The target is a DUF5331 domain-containing protein from Cyanobacteriota.

Target sequence: MNIDQLRRSLKDRWLDYYEENRAWITRLSIWVSCDGQRRPSSSFILGALSTLEPRLIDLLPLIVDLSSHPDRIVVALGLNFDPDQELAQIKQLKADTPKYLPASATPEVKPRRPAEVDEACEGRIRTDRSPRPPR

Starting nanobody (VHH): EVQLVESGGGLVQAGGSLRLSCAASGFTVSKDAMGWYRQAPGKQRVVVASILPYGLILYPDSVKGRFTISRDNAKNTVYLQMNSLKPEDTAVYYCAKYITPKGKVFPHWGQGTQVTVSS

A model of the two together, with the target as the first chain:
């Protein structure tokens, strides 16, 4: 297993998790902008993946103790992308390859309520949010 | 027994380059997480490069683009290539092997090698 193979596995597992849980993830006040990419916070992504990819579990104690900023970890792992845009691109590719088991693969219009995501990667992380979104 | 022996330090002018070597014995460098740290006088020992499982490499911003960690598995040796050296890089440089019992990270240190960058 090399780093390119690990990055691919992490991306696949993250996108599967996000797609299955999109309805509530889009409503959390965890959305940031990192190098022009709108996405959930680095801590959320790493936390979710630590339960989904066992090989990441082996890395996290080393990464955290070495004082790497979470945003740089996400970039180094190839996870700094907008999951809605990535899923839309995957859906377009799958339109050329029929599936026998339909998924809710059609992305909705962005169901987020906040106007814009907060800046994260420019040396500041906007994790200081209002209470949970309205019901 | 785990031993780490650093070499390649010395005096170099600003803008110069050095390559540090860390000869390892008692374990295989290709299988373990390794790193380079430095300690300037009166300061804490801080990481400047690490190579982790699966080949993940990390650098702090202070050295990114100037320092490169690598390993030679046949020689059981880890290297630190330091380019564009600055007087602020003056420190004792330590090679480290990471041990992670119960999720805590404990570096096992070498003896260190002095790097002095003159202006």
């Amino acid at each position: 297993m090399n780093i390119d193979q690990l990055r691919r596995s992490l991306k696949d597992r993250w996108l599967d998790y996000y797609e299955e849980n999109r309805a509530w993830i889009t409503r959390l006040s965890i959305w940031v902008s990192c190098d022009g990419q709108r996405r959930p916070s680095s801590s959320f992504i790493l936390g979710a993946l630590s339960t989904l990819e066992p090989r990441l579990i082996d890395l996290l104690p080393l990464i955290v103790d070495l004082s790497s900023h979470p945003d740089r970890i996400v970039v180094a792992l190839g996870l700094n992308f907008d999951p809605d845009q990535e899923l839309a691109q995957i859906k377009q590719l799958k339109a050329d390859t029929p599936k026998y088991l339909p998924a809710s693969a059609t992305p909705e219009v962005k169901p987020r309520r906040p106007a814009e995501v907060d800046e994260a990667c420019e040396g500041r992380i906007r994790t200081d949010r209002s209470p949970r979104p309205p019901r | 027994e785990v031993q780490l022996v650093e070499s390649g330090g010395g005096l170099v002018q600003a803008g110069g380059s050095l390559r540090l070597s860390c000869a390892a014995s008692g374990f295989t460098v290709s299988k373990d997480a390794m790193g380079w740290y430095r300690q300037a006088p009166g300061k804490q020992r801080v990481v400047v490069a690490s190579i982790l499982p699966y080949g993940l490499i990390l650098y702090p911003d202070s050295v990114k683009g100037r320092f490169t960690i690598s390993r030679d598995n046949a020689k059981n040796t880890v290297y630190l290539q330091m380019n564009s050296l600055k007087p602020e890089d003056t420190a004792v440089y330590y090679c480290a092997k990471y041990i992670t019992p119960k999720g805590k990270v404990f570096p096992h240190w070498g003896q260190g090698t002095q790097v002095t960058v003159s202006s």

Every structure here is predicted, and every binding outcome is computed from those structures rather than measured.

## Trial 1: S50R/L58V

S50R/L58V changes two residues in the binder's CDR2: Ser50, which grazes target Leu66, and Leu58, which rests on target Ile63. If tested, the pair should come out behind the starting sequence, which remains the working design. No reliable binding pose emerges. A charge beside a hydrophobic surface, a shorter side chain at 58, or both could be responsible.

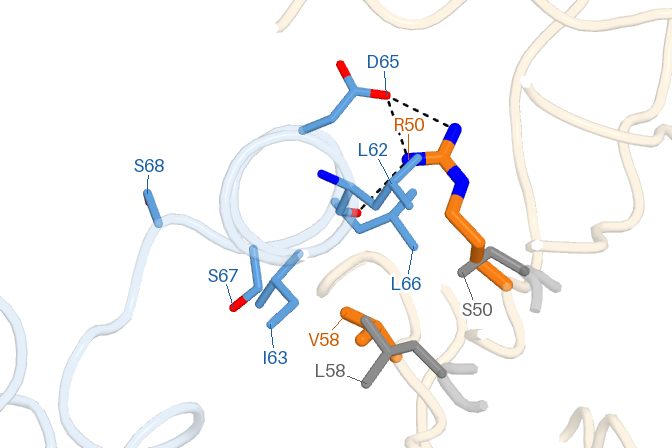
S50R/L58V near target Ile63 and Leu66, with old side chains gray, new ones orange and target residues blue. Here and below, any dashes link polar atoms that lie close in one sampled model; the discussion ignores those that don't recur across predictions.

## Trial 2: Y54D

Y54D replaces a CDR2 tyrosine that contacts target Met1, Leu6, Arg55 and Leu59 and shares a backbone hydrogen bond with Ile3. Due to this mutation, the predicted interaction is undermined, so Tyr54 stays. The variant cannot be placed with confidence. A short, charged aspartate probably cannot cover this largely nonpolar patch.

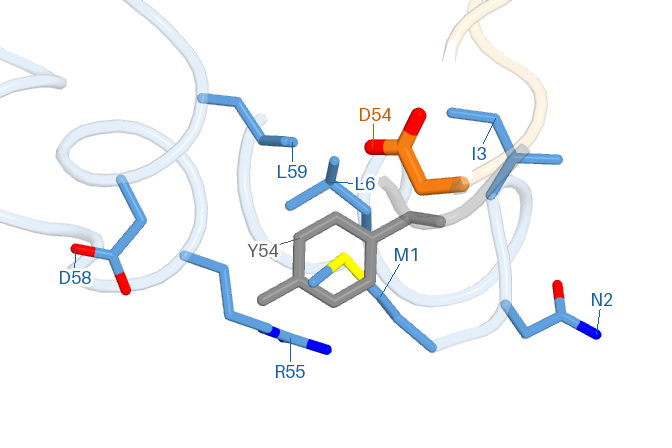
Y54D beside target Met1, Ile3, Leu6, Arg55 and Leu59.

## Trial 3: P53L

P53L alters the neighboring proline, which touches target Leu59 and Leu62. Our model suggests that it has little effect on recognition, and it is not adopted. Leu53 meets target Asp58 and Leu59, while binder Asp61 loses its salt bridge to target Arg72. The position seems to tolerate another nonpolar residue.

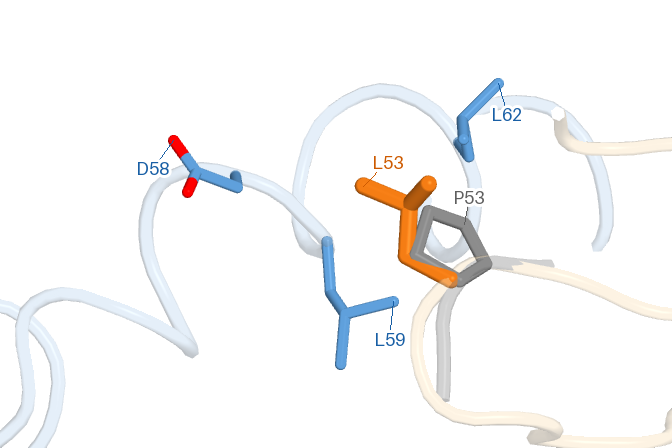
P53L beside target Asp58, Leu59 and Leu62.

## Trial 4: V105Y

V105Y enlarges a CDR3 valine lying against target Pro61 and Asp65. The computed verdict is roughly neutral for binding, and Val105 stays. Tyr105 keeps only the Asp65 contact, and binder Thr100 leaves target Leu62. These losses do not explain the unchanged outcome.

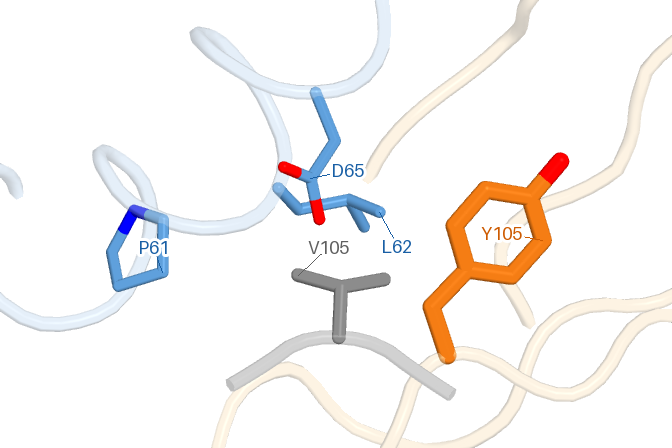
V105Y beside target Pro61, Leu62 and Asp65.

## Trial 5: L56I

L56I reshapes a CDR2 leucine nestled among target Ile3, Ile63, Ala76 and Leu77. Under this mutation, predicted affinity goes down, and Leu56 is kept. No dependable pose is found. Both isomers are hydrophobic, so branching nearer the backbone may fit this pocket poorly.

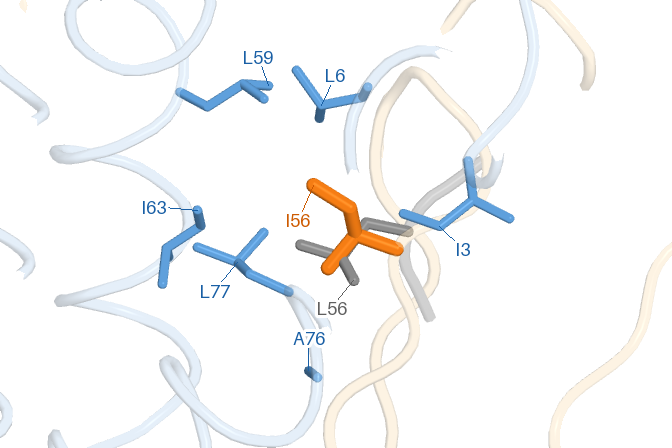
L56I among target Ile3, Ile63, Ala76 and Leu77.

## Trial 6: T100V

T100V replaces a CDR3 threonine that touches target Leu62. The predicted consequence for complex formation is a gain, and the variant becomes the working design. Val100 touches the same leucine. Exchanging a hydroxyl for a methyl preserves the shape and probably suits this nonpolar neighbor better.

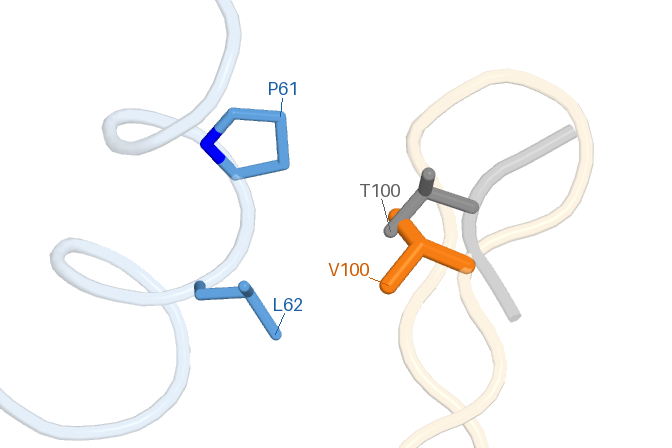
T100V beside target Pro61 and Leu62.

## Trial 7: Y98N

Y98N removes a CDR3 ring that lies against target Leu62 and Leu66. If tested, it should come out far behind the working design, so Tyr98 stays. The prediction settles on no clear pose. Small, polar asparagine likely leaves the leucines poorly covered.

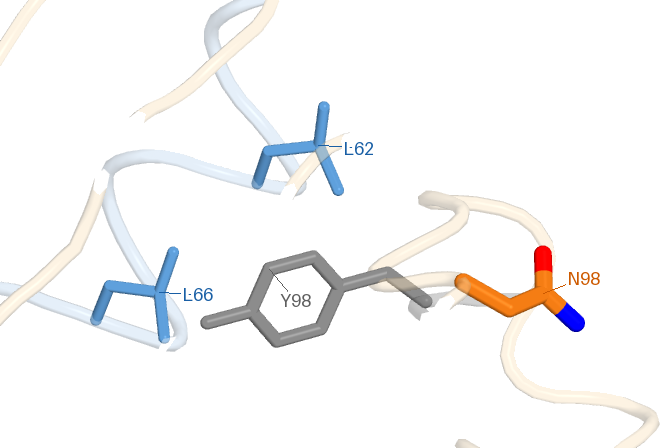
Y98N beside target Leu62 and Leu66.

## Trial 8: L58W/P101E

L58W/P101E changes Leu58, which now only brushes target Ala76, and CDR3 Pro101, which has no lasting target contact. Due to this pair, the modelled interaction is reinforced, and both are carried forward. Trp58 leans on target Leu66, which binder Tyr98 releases, while Glu101 finds no steady partner. The broad indole plausibly buries more surface, but neither mutation is tried alone.

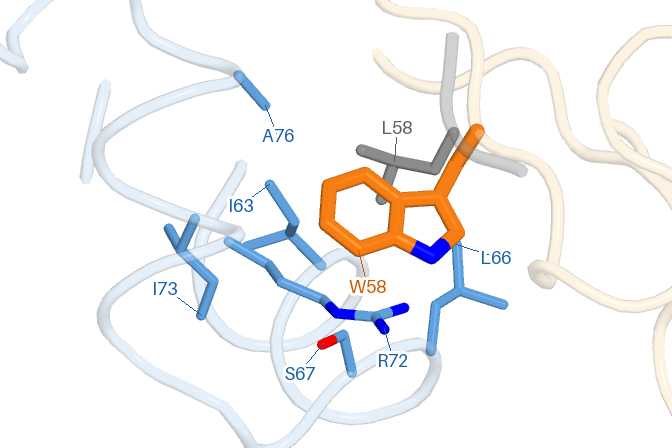
L58W near target Ile63, Leu66, Arg72 and Ala76.

## Trial 9: L52W

L52W enlarges a CDR2 leucine surrounded by target Leu59, Leu62, Ile63 and Leu66. Our model suggests that it severely hinders recognition, and Leu52 stays. No trustworthy pose remains. Leucine appears to fit snugly against this helical surface, leaving too little room for an indole.

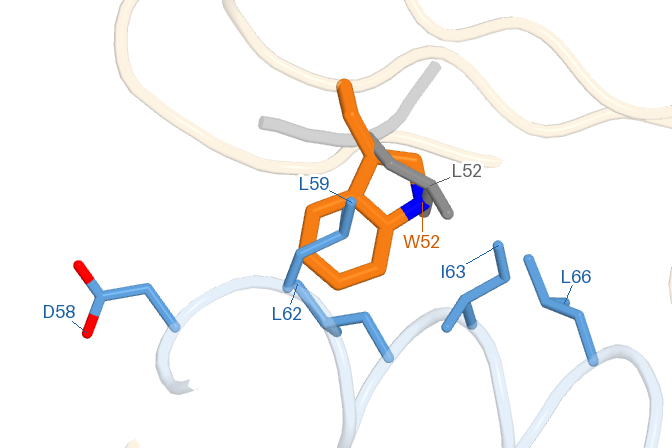
L52W overlaid on the earlier design's pose, with target Leu59, Leu62, Ile63 and Leu66.

## Trial 10: Y54W/L56W

Y54W/L56W replaces Tyr54, which contacts target Met1, Leu6, Arg55 and the Ile3 backbone, and Leu56, now against target Ile3, Leu59 and Ile63. The computed verdict is strongly destabilizing, and the pair is dropped. The binder has no well-defined placement. Two indoles may crowd the loop, though their separate effects are unknown.

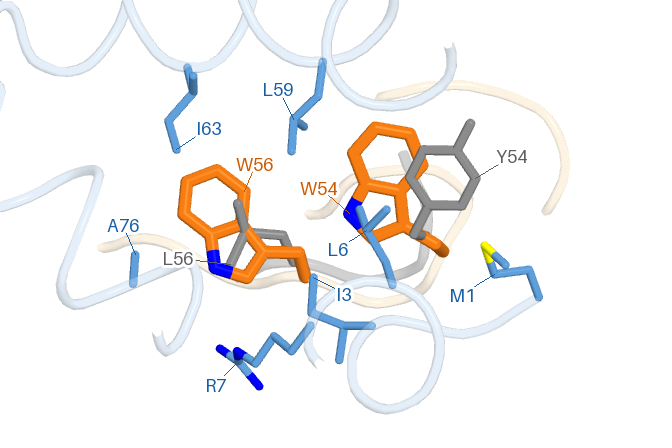
Y54W/L56W overlaid on the earlier design's pose, with target Met1, Ile3, Leu59 and Ile63.

## Trial 11: L52N/V105T

L52N/V105T puts polar groups at Leu52, amid target Leu59, Leu62, Ile63 and Leu66, and at Val105, against target Pro61, Leu62 and Asp65. Under these mutations, expected affinity falls steeply, and neither is kept. The pose is uncertain. Burying an amide among hydrocarbons is a likely cost, although Thr105 may contribute.

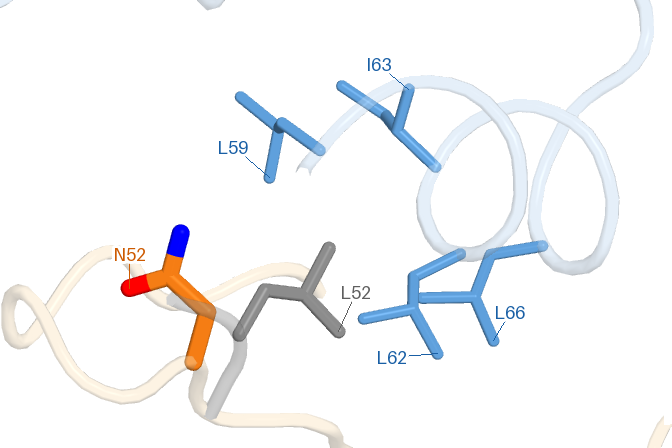
L52N overlaid on the earlier design's pose, with target Leu59, Leu62, Ile63 and Leu66.

## Trial 12: D32N/P107K

D32N/P107K changes Asp32 in CDR1 and Pro107 in CDR3, neither of which consistently touches the target. For complex formation, the predicted result is a gain, and both join the working design. Lys107 forms a salt bridge with target Asp65, Asn32 stays without a steady partner, and binder Ala33 loses contact with target Leu62. The new charge pair is a plausible cause, though removing the charge at 32 could also matter.

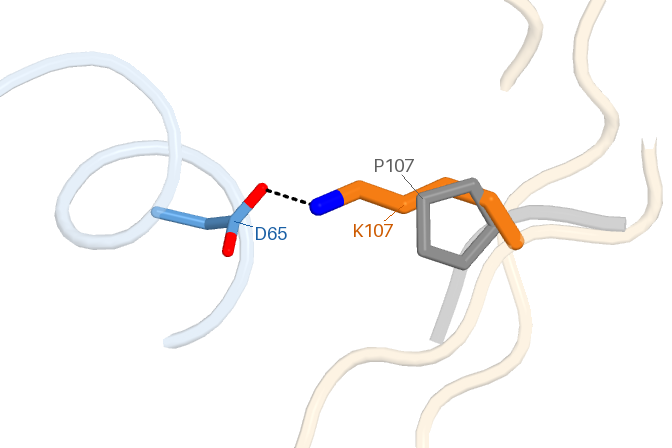
P107K beside target Asp65, with the earlier binder overlaid on the variant's pose.

## Trial 13: L56M/Y59Q/Y98F

L56M/Y59Q/Y98F alters Leu56, now on target Ile3 and Ile63; binder Tyr59, which has no stable contact; and binder Tyr98, on target Leu62. If tested, this variant should come out ahead of the working design, which it replaces.

Met56 additionally reaches target Leu59, Ala76 and Leu77, Phe98 covers target Leu62 and Leu66, and Gln59 remains unengaged. Binder Pro53 and Tyr54 gain contact with target Asp58, while binder Ser50 and Leu52 lose target Leu66 and Ile63, respectively. Flexible methionine and a less polar ring may fit better, but the credit cannot be divided.

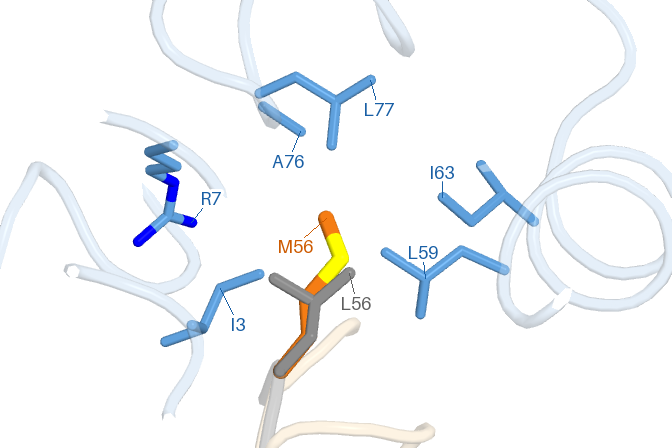
L56M among target Ile3, Leu59, Ile63, Ala76 and Leu77.

## Trial 14: M56K

M56K places a charge where methionine meets target Ile3, Leu59, Ile63, Ala76 and Leu77. Due to this mutation, the predicted interaction is badly undermined, and Met56 stays. The binder adopts a different pose, with Lys56 against target Lys11. Lysine is also long and flexible, so the cost of burying its charge is the likely problem.

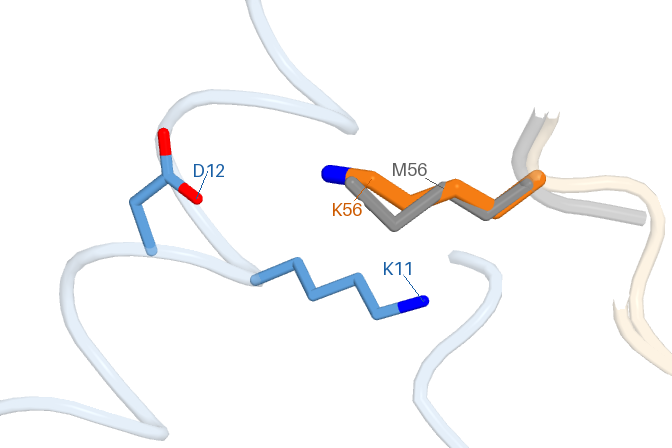
M56K near target Lys11 and Asp12, with the earlier binder overlaid on the variant's pose.

## Trial 15: M56W/W58Y/F98V

M56W/W58Y/F98V changes Met56 in that same pocket; Trp58, now spanning target Ile63, Leu66, Ser67, Arg72 and Ala76; and Phe98, on target Leu62 and Leu66. Our model suggests that the combination greatly hinders recognition, and it is discarded.

Trp56 retains the pocket contacts, but Tyr58 touches only target Leu66, hydrogen bonding to its backbone, and Val98 only target Leu62. Binder Pro53 and Tyr54 lose target Asp58. Reduced coverage at 58 and 98 may matter, so bulk at 56 cannot be singled out.

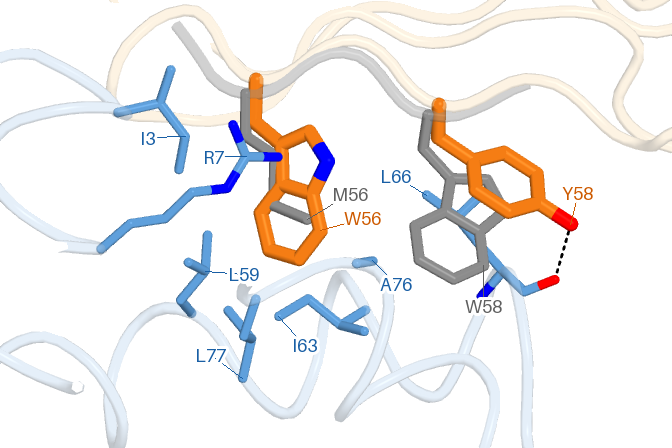
M56W/W58Y near target Ile3, Leu59, Ile63, Leu66 and Ala76.

## Trial 16: Y54I/I57L

Y54I/I57L changes binder Ile57, which has no persistent contact, and Tyr54. The tyrosine now touches target Met1, Asn2, Ile3, Leu6, Arg55, Asp58 and Leu59, hydrogen bonding to Asp58 and the Ile3 backbone. The predicted verdict is strongly destabilizing, and neither mutation is retained.

Ile54 keeps the backbone bond but touches only target Ile3 and Leu59, and Leu57 stays unengaged. Binder Leu52 and Pro53 also shed contacts, although Ser50 regains target Leu66. Losing the ring's reach probably loosens the loop's fit, with I57L possibly contributing.

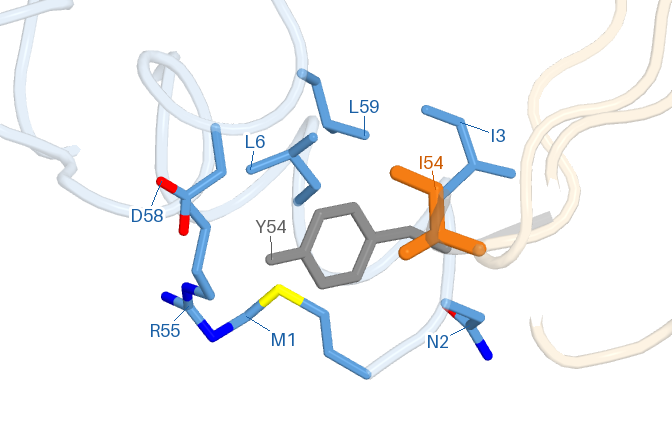
Y54I beside target Met1, Ile3, Asp58 and Leu59.

## Trial 17: Y54R

Y54R replaces the same tyrosine, which spans from the target's N-terminus to its Asp58 and Leu59. Under this mutation, computed affinity drops sharply, and Tyr54 stays.

Arg54 keeps the backbone bond to target Ile3, touches Asn2, Leu6 and Arg55, hydrogen bonds to the Met1 backbone and forms a salt bridge with Asp58. However, its packing against target Met1, Ile3 and Leu59 disappears, binder Pro53 leaves target Asp58, and binder Met56 leaves target Leu77. The new polar bonds apparently cannot repay the lost packing.

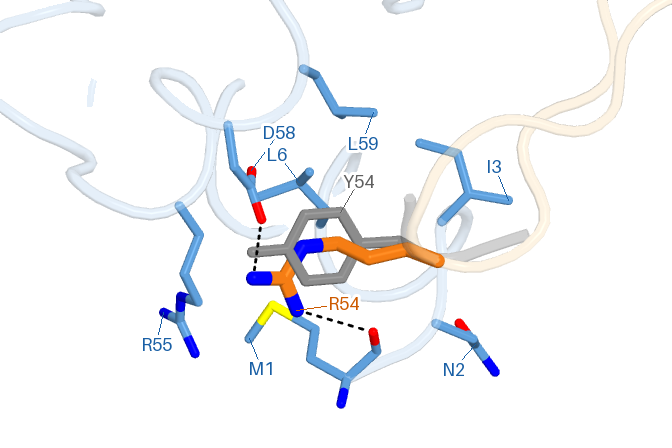
Y54R beside target Met1, Ile3, Arg55 and Asp58.

## What the predictions favor

The best design carries D32N/L56M/L58W/Y59Q/Y98F/T100V/P101E/P107K. It has a confidently modelled interface and is predicted to bind far better than the start.

Final sequence: EVQLVESGGGLVQAGGSLRLSCAASGFTVSKNAMGWYRQAPGKQRVVVASILPYGMIWQPDSVKGRFTISRDNAKNTVYLQMNSLKPEDTAVYYCAKFIVEKGKVFKHWGQGTQVTVSS

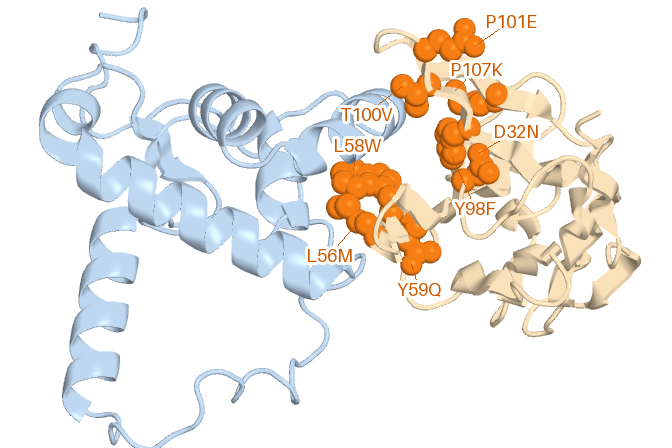
The final complex, with the target pale blue, the binder pale orange and side chains that differ from the start as orange spheres.

The predictions favor close nonpolar cover of the target's helical Leu59, Leu62, Ile63 and Leu66. CDR2 supplies most of it: leucine at 52, tyrosine at 54 reaching the target's N-terminus and Asp58, flexible methionine at 56 and broad tryptophan at 58. In CDR3, they favor an aromatic ring at 98 and valine at 100. Salt bridges from binder Lys107 to target Asp65 and from binder Asp61 to target Arg72 complete the interface. Of the retained mutations, only T100V is supported on its own.

Binder positions 53 and 105 each tolerate a larger residue without predicted benefit. The predictions argue against giving up the ring at 54 or 98, placing a bulky or polar residue at 52, and putting isoleucine or lysine at 56.